Mutations in a minibinder against a DUF29 domain-containing protein

The target was a DUF29 domain-containing protein.

Target sequence: MSKLTTPPDRFAQGWLDQLDGRTGIAQTMRERWQALTDDLGGASRLSYQQRSLVSRVLWLEHHLIEQERALAAGGDFDSGKWVQSCNALSGIFSKLGLDRQARDVSLADLINRAKP

Starting minibinder: SSITYDRITVNIKDKNGKTKTFPMFLLTYVDDDGKERYFLIKSNLSKEDLKYIYDILKKNFPDTYIQATKDGILMIILKSLEEVIKVIEVLENQ

Predicted starting complex, target first:
Amino acid sequence: MSKLTTPPDRFAQGWLDQLDGRTGIAQTMRERWQALTDDLGGASRLSYQQRSLVSRVLWLEHHLIEQERALAAGGDFDSGKWVQSCNALSGIFSKLGLDRQARDVSLADLINRAKP
Amino acid sequence: SSITYDRITVNIKDKNGKTKTFPMFLLTYVDDDGKERYFLIKSNLSKEDLKYIYDILKKNFPDTYIQATKDGILMIILKSLEEVIKVIEVLENQ
């Protein structure tokens, strides 16, 4: 079975495992998966549903960023697909944030974060 | 590459002078080229609030990518934390 060189156009269970591990995108996806699961308390502490949601977040982020790149380059922009990705991403972050991983921040916090 | 997920409450004075609270989601992302991208997102906006906030943003940030959907979603794509701060300050100083 041939390995994928990019994330698939349609979300499919196990898509991360289908990526060719030698590609830069596969390494990037693993880094993002590790970072997100670390923020959630580590992959071993996540339920199946939470791991499935993390996988979908990574897929959505990739396609959201690709749509932004297309818009910036003056190419075709599928606003319906982009909106669907934004909605799905927002809903998943809300579900994942039920474990207190999303931080409540103030404007002052952001200002302090921006200082050199 | 790093990802930060924050919730920030933005207090916006409506056209009647009453302050309304808008919890927004801030996604911070560094892409493969090292560029920082910031996504400030609010969902479940009423048609009236969406139009009000969108008009403020387009007036003050005409070159910024701002999208509003009929489903009540506002998304603002920003290139720096300083721009995020400016957007929030403009919204709160109505």
């Amino acid at each position: 079975m041939s390995k994928l060189t990019t994330p698939p156009d349609r979300f499919a269970q196990g898509w991360l495992d289908q990526l060719d591990g030698r590609t830069g995108i596969a390494q990037t996806m693993r880094e993002r998966w590790q970072a997100l699961t670390d923020d959630l308390g580590g992959a071993s502490r996540l339920s199946y549903q939470q791991r499935s949601l993390v996988s979908r977040v990574l897929w959505l982020e990739h396609h959201l960023i690709e749509q932004e790149r297309a818009l910036a380059a003056g190419g075709d922009f599928d606003s319906g697909k982009w909106v669907q990705s934004c909605n799905a991403l927002s809903g998943i972050f809300s579900k994942l944030g039920l474990d207190r991983q999303a931080r409540d921040v103030s404007l002052a916090d952001l200002i302090n974060r921006a200082k050199p | 590459s790093s990802i930060t997920y924050d919730r920030i409450t933005v207090n916006i004075k409506d056209k009647n002078g009453k302050t309304k609270t808008f919890p927004m989601f801030l996604l911070t992302y560094v892409d493969d080229d090292g560029k920082e991208r910031y996504f400030l997102i609010k969902s479940n906006l009423s048609k009236e609030d969406l139009k009000y906030i969108y008009d403020i943003l387009k007036k003050n940030f005409p070159d910024t990518y701002i999208q509003a959907t009929k489903d009540g979603i506002l998304m603002i794509i920003l290139k720096s934390l300083e721009e995020v701060i400016k957007v929030i300050e403009v919204l709160e100083n109505q």

All structures and binding changes described here were computed predictions, and none was measured in the laboratory.

For the R7H and T69S variant, predicted binding was no different from that of the starting design. The mutations lay in the binder's first and fourth strands. Neither design settled into a reliable placement on the target, so there were no contacts to compare, and the starting design remained the parent.

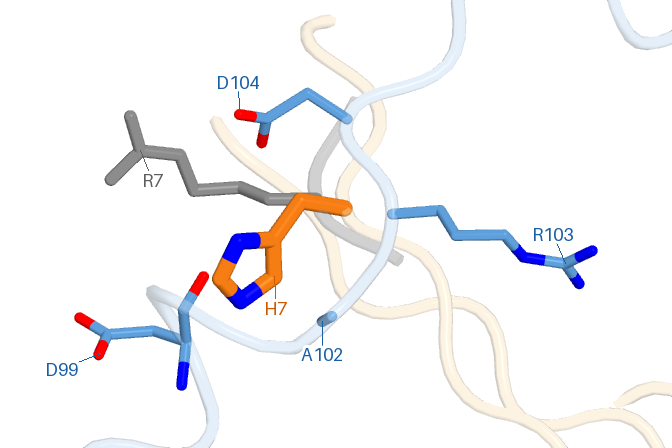
R7H near target Asp99, Ala102, Arg103 and Asp104, with the old side chain in gray, the new one in orange and target residues in blue. The close-ups each come from a single predicted structure, whose polar contacts are dashed; the text counts only contacts that most of the models share.

L27I, applied to the second strand, yielded a binder predicted to be equivalent to the parent. Moving the branch point of this hydrophobic side chain left the placement unresolved, and the mutation was not kept.

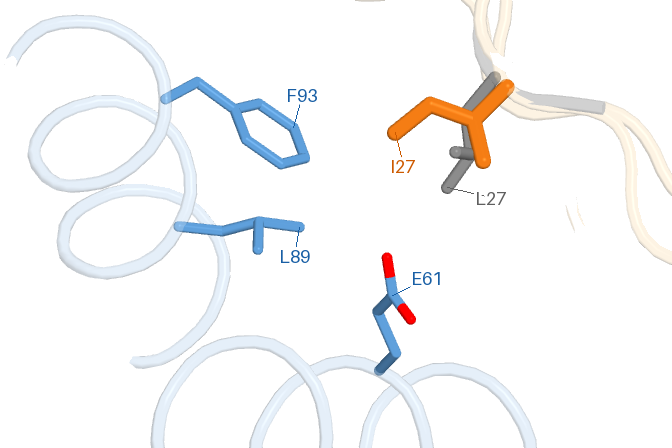
L27I with target Glu61, Leu89 and Phe93.

With Y5R, Y65F and Q67R in place, predicted binding rose, and a defined complex emerged. Binder Arg5, in the first strand, formed a salt bridge with target Glu61 and lay against Leu36 and Phe93. Phe65, in a binder loop, met target Leu71 and Phe77, while Arg67, in the fourth strand, rested on target Trp82. Charge pairing and a less polar ring beside hydrophobic residues were plausible contributions, although no mutation could be credited alone. This design became the parent.

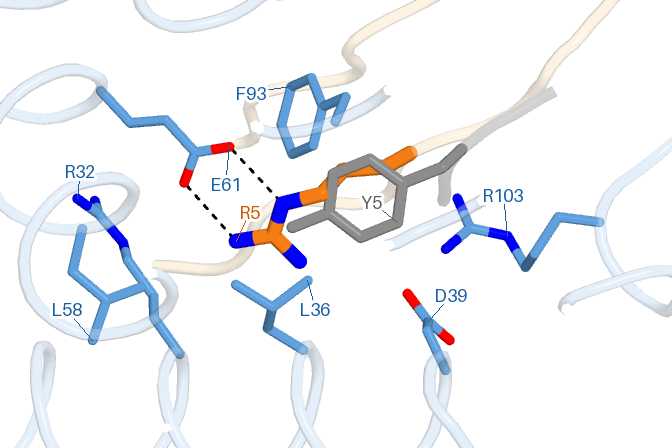
Y5R with target Arg32, Leu36, Asp39, Leu58, Glu61, Phe93 and Arg103.

For the Y29G, I41L and F65Y variant, the interface was predicted to bind worse, and the placement became uncertain again. In the parent, second-strand Tyr29 had contacted target Ile65 and hydrogen-bonded to Arg69, interactions that a glycine has no side chain to make. Third-strand Ile41 had only grazed target Leu64, and F65Y returned a hydroxyl to the ring beside target Leu71 and Phe77. The effects could not be separated, and the parent was retained.

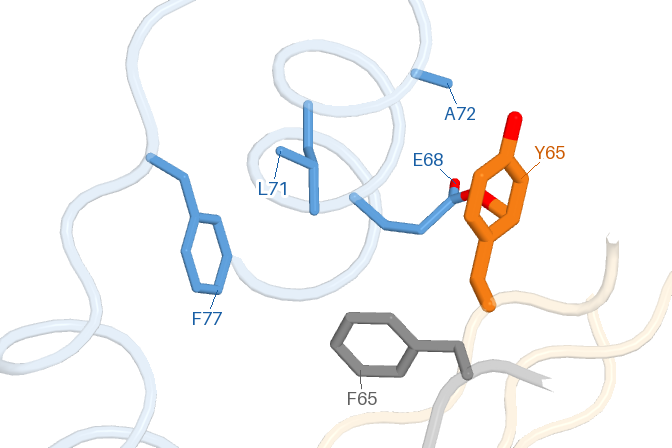
F65Y with target Glu68, Leu71, Ala72 and Phe77.

L27I, applied this time to the triple mutant, yielded predicted binding on a par with the parent. Binder Leu27 had touched target Glu61, whereas Ile27 touched Phe93. Binder Phe65 and Ile77 gained contact with target Trp82, while binder Ile8 and Ile73 lost target Ser106 and Cys86, respectively. These changes may have offset one another, and Leu27 stayed.

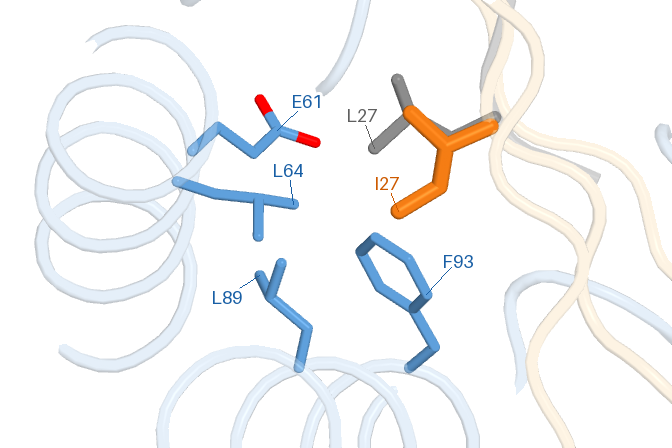
L27I with target Glu61, Leu64, Leu89 and Phe93.

With R37K, I73F and L81Q in place, predicted binding fell sharply and no dependable complex remained. Third-strand Arg37 had formed a salt bridge with target Glu68, and fifth-strand Ile73 had sat against target Cys86 and Asn87. Leu81, in the binder's second helix, had contacted target Leu110, Arg113 and Ala114. Lysine preserved the charge, but phenylalanine added bulk and glutamine put a polar amide in a largely hydrophobic contact. Any of the three could have contributed, and all were discarded.

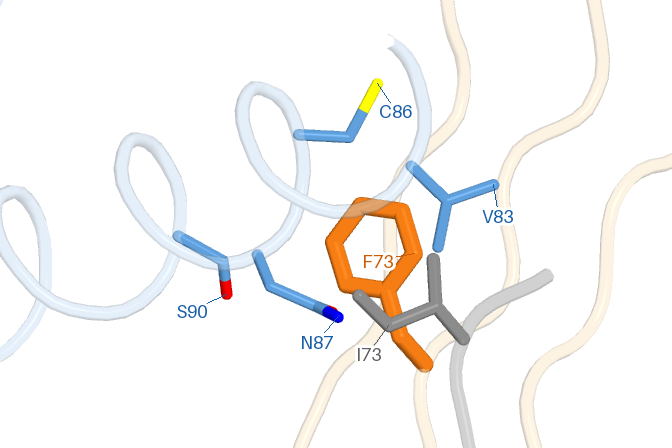
I73F with target Val83, Cys86, Asn87 and Ser90.

For the R37Y and I77Y variant, predicted binding was weaker and the position on the target was unclear. Binder Arg37 and fifth-strand Ile77 had both lain against target Glu68. Removing the positive charge and introducing two large rings beside one carboxylate may have cost a salt bridge and crowded the site. Neither mutation was kept.

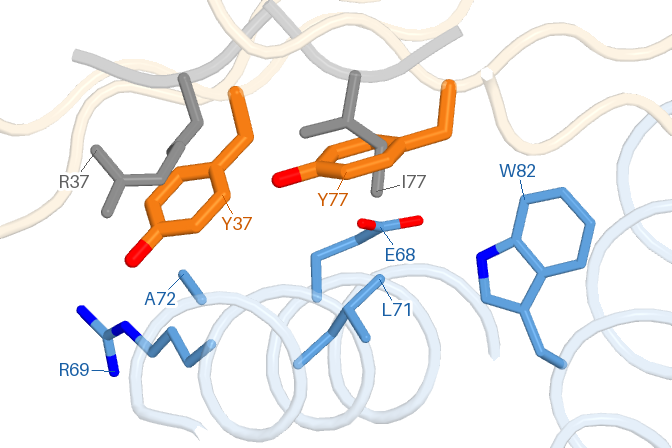
R37Y and I77Y with target Glu68, Arg69, Leu71, Ala72 and Trp82.

I3N and M75L together yielded a looser predicted binder with no settled placement. First-strand Ile3 had contacted target Arg32, Glu61 and Ile65, and fifth-strand Met75 had reached target Leu64, Trp82 and Cys86. Asparagine offers less nonpolar surface than isoleucine, and leucine is shorter and less flexible than methionine, so either could have impaired the fit. The parent was unchanged.

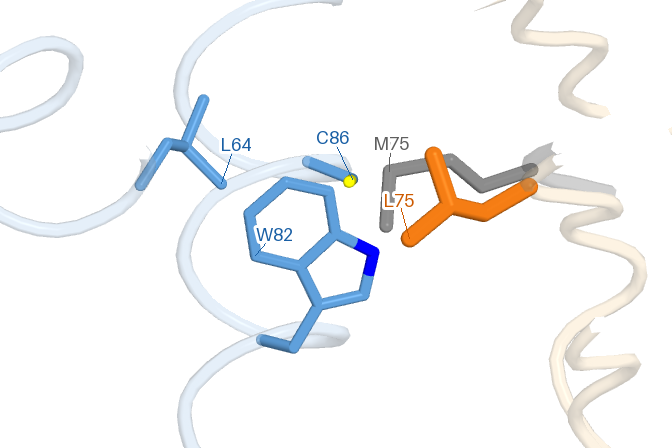
M75L with target Leu64, Trp82 and Cys86.

With F25W in place, predicted binding rose. Second-strand Phe25 had contacted target Phe93, and the larger Trp25 kept that contact while extending to Leu98 and Asp99. The broader ring probably covered more of this partly hydrophobic surface, outweighing the loss of contact between binder Ile8 and target Ser106. The mutation was carried forward.

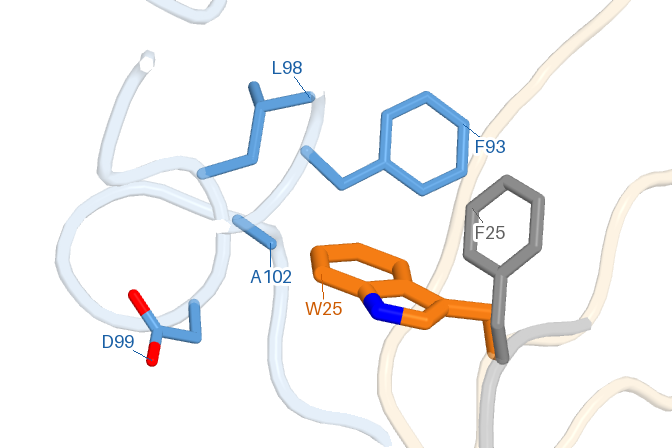
F25W with target Phe93, Leu98, Asp99 and Ala102.

For the D6E and R7K variant, the interface was predicted to bind better. Both mutations conserved charge in the first strand. Binder Glu6 kept the contact with target Val105 and the salt bridge to Arg113, but lacked the bridge that Asp6 had made to Arg103. Binder Lys7 preserved the backbone hydrogen bonds with target Arg103 and Val105, while giving up the interactions of Arg7 with Asp99. These losses did not explain the improvement. The design became the parent.

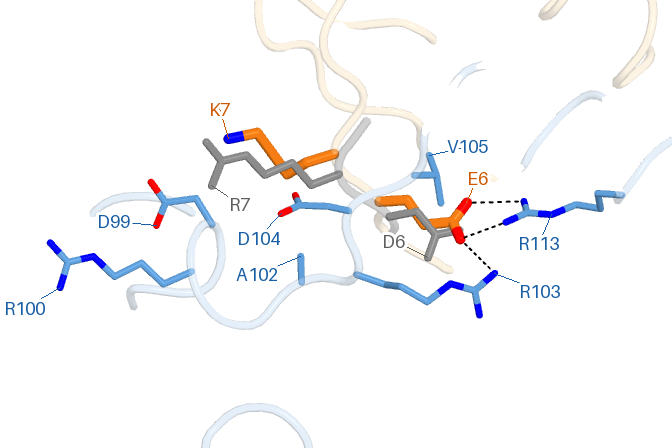
D6E and R7K with target Asp99, Arg100, Ala102, Arg103, Asp104, Val105 and Arg113.

S1A, applied to the binder's N-terminus, yielded a much looser predicted binder that could no longer be placed reliably. Ser1 had hydrogen-bonded to target Arg32, and alanine lacks its hydroxyl. That bond may have helped hold the end of the chain, although the effect was surprisingly large for one terminal contact. Ser1 was retained.

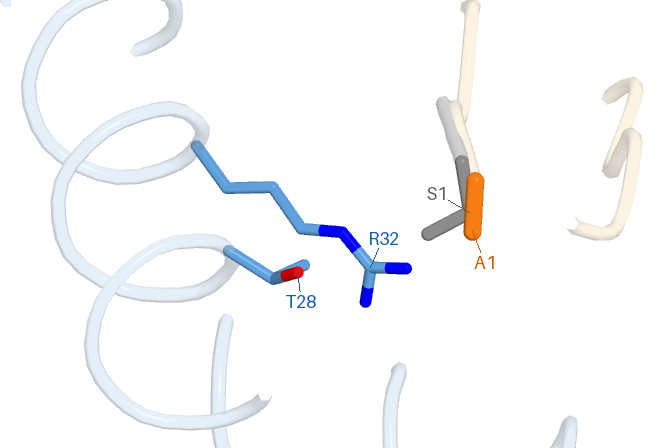
S1A with target Thr28 and Arg32.

With F39T and L40M in the third strand, predicted binding rose. Binder Phe39 had lain against target Leu64 and Glu68, whereas Thr39 hydrogen-bonded to Glu68. A hydroxyl may have suited that carboxylate better than a ring, but its effect was not isolated from that of Met40, which like Leu40 made no persistent target contact. Binder Leu27 and Met75 gained target Phe93 and Val83, respectively. The losses included packing of binder Leu26 on target Leu110 and the hydrogen bond from binder Tyr29 to target Arg69. Both mutations were kept.

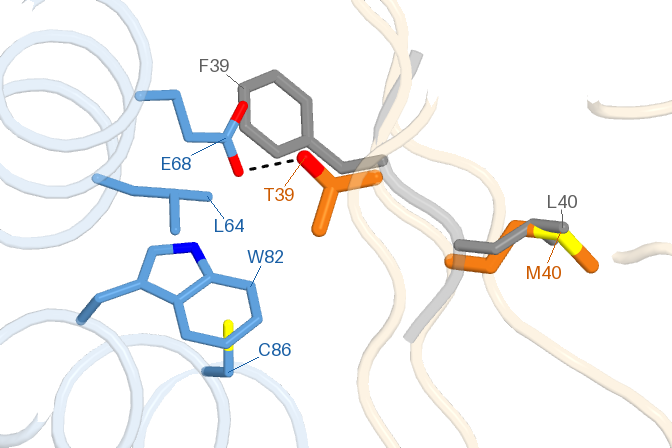
F39T and L40M with target Leu64, Glu68, Trp82 and Cys86.

For the Y52H variant, predicted binding was essentially unchanged. Neither residue at this position in the binder's first helix engaged the target consistently, which probably accounted for the tolerance. The parent stayed as it was.

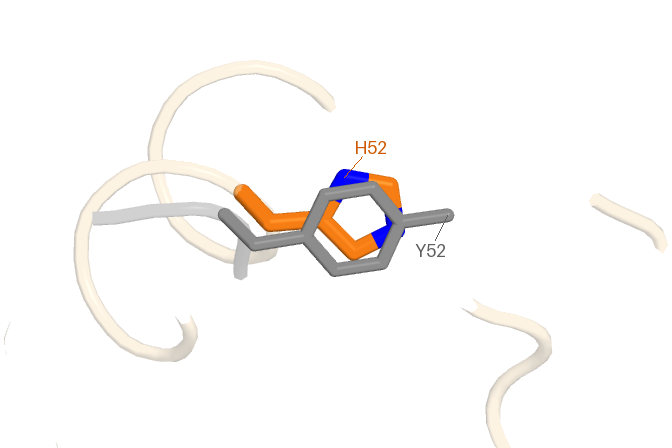
Y52H, with no target residue close enough to be drawn.

R5L, R67W and I85M together yielded a far weaker predicted binder without a well-defined complex. Leucine could not replace the salt bridge from binder Arg5 to target Glu61. Tryptophan introduced a rigid ring where binder Arg67 had lain along target Trp82 and Val83. Methionine replaced the branched Ile85 of the second helix, which had fitted against target Leu107, Leu110 and Ile111. With three interface positions altered at once, the cause was unresolved, and none was adopted.

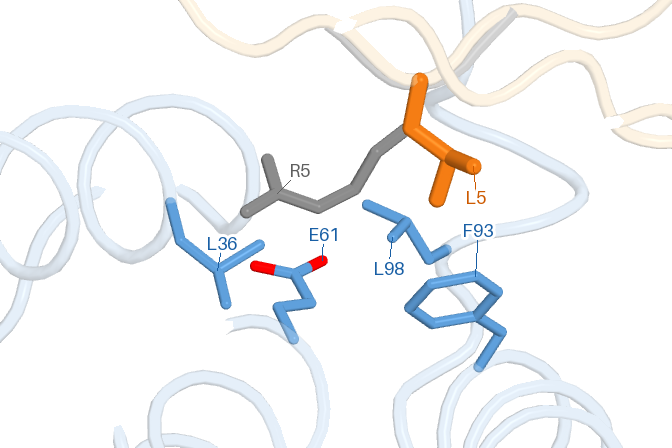
R5L, with the variant laid onto the earlier design's pose, beside target Leu36, Glu61, Phe93 and Leu98.

With T4I and T64V in place, predicted binding fell. Neither binder position, one in the first strand and one in a loop, had a lasting target contact before or after, yet the binder shifted. Its Arg5 exchanged target Glu61 for Glu68 and left Phe93, and its Ile3 also left Glu61. Binder Trp25 gained target Trp82, and binder Ile8 regained target Ser106. Replacing the two hydroxyls with nonpolar groups presumably acted indirectly, and both threonines were retained.

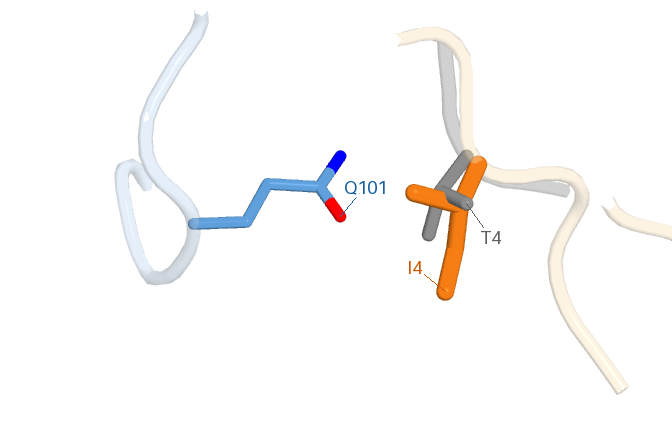
T4I, with the old binder laid onto the new pose, near target Gln101.

For the L27V variant, the interface was predicted to bind far worse. Binder Leu27 had contacted target Phe93, but Val27 held no regular contact. Binder Ile41, Phe65 and Met75 also lost target Cys86, Leu71 and Val83, respectively, although binder Leu26 regained target Leu110. Since isoleucine had reached Phe93 and been tolerated in an earlier parent, the likely problem was valine's shorter reach rather than its branching. Leu27 was kept.

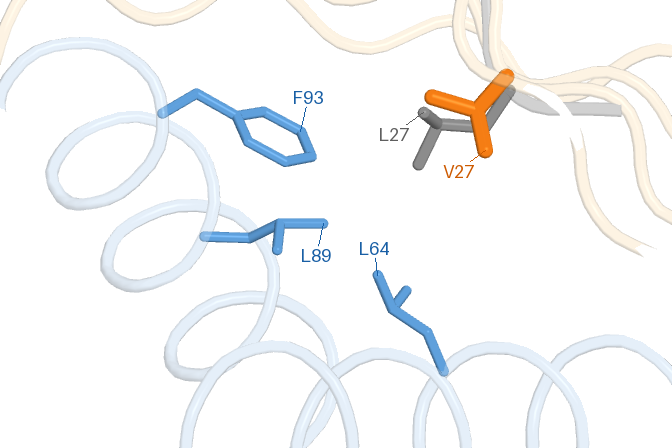
L27V with target Leu64, Leu89 and Phe93.

S43L, applied to a binder loop, yielded a tighter predicted binder. Ser43 had hydrogen-bonded to target Ser90, whereas Leu43 lay against target Ser79 and Trp82 in a shifted complex. Binder Arg5 moved from target Glu61 and Phe93 to Leu64 and a salt bridge with Glu68, and binder Trp25 gained target Trp82. Similar rearrangements had accompanied the weaker prediction for T4I and T64V, suggesting that leucine's own hydrophobic contact mattered more than the shift alone. The mutation was kept.

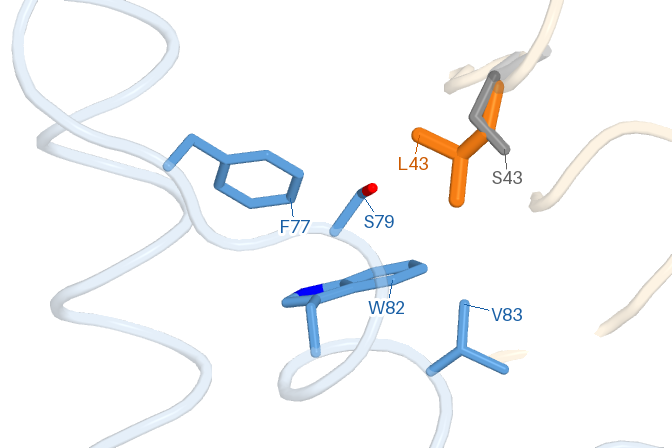
S43L, with the old binder laid onto the new pose, beside target Phe77, Ser79, Trp82 and Val83.

This design was the best overall, with a confidently modelled interface and far better predicted binding than the start. It carried Y5R, D6E, R7K, F25W, F39T, L40M, S43L, Y65F and Q67R.

Final minibinder: SSITREKITVNIKDKNGKTKTFPMWLLTYVDDDGKERYTMIKLNLSKEDLKYIYDILKKNFPDTFIRATKDGILMIILKSLEEVIKVIEVLENQ

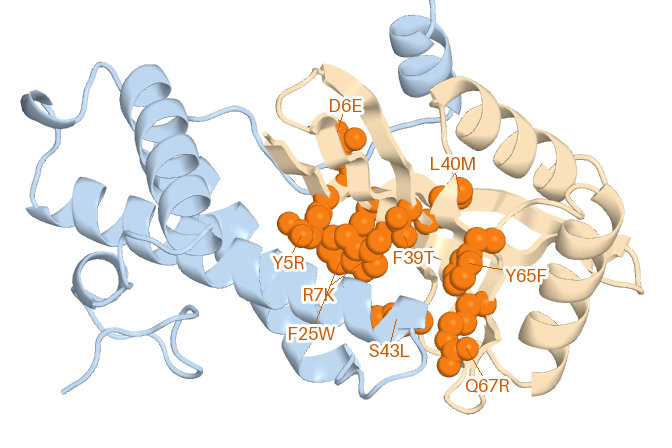
The final complex, with the target in pale blue, the binder in pale orange and side chains differing from the start as orange spheres.

Overall, the predictions favored substantial hydrophobic side chains against the target's helices. In the final complex, binder Trp25, Leu27, Ile41 and Leu43 gathered around target Trp82, with single mutations supporting tryptophan at 25, leucine at 43 and a residue larger than valine at 27. Binder Phe65, Arg67, Ile73 and Met75 covered the patch formed by target Leu71, Ala72 and Phe77. The aliphatic binder residues Ile8, Leu26, Leu81, Ile85 and Ile88 shared the surface around target Leu107, Leu110 and Ile111.

The favored polar contacts were complementary. Target Glu68 took a positive charge from binder Arg5 and a hydrogen bond from binder Tyr29, and target Arg113 paired with the acidic binder Glu6. The backbone of binder Lys7 bonded to that of target Arg103 and Val105. Binder Asp32 remained near the like-charged target Glu31, an untested possible liability.

The predictions argued against shortening binder Leu27 to valine or replacing Ser1 with alanine, although the Ser1 hydrogen bond was not among the final contacts. Less certainly, because the mutations came in groups, they disfavored removing the charges of binder Arg5 and Arg37, making Ile3 or Leu81 polar, stripping the side chain from Tyr29, and placing bulky rings at binder positions 67, 73 and 77.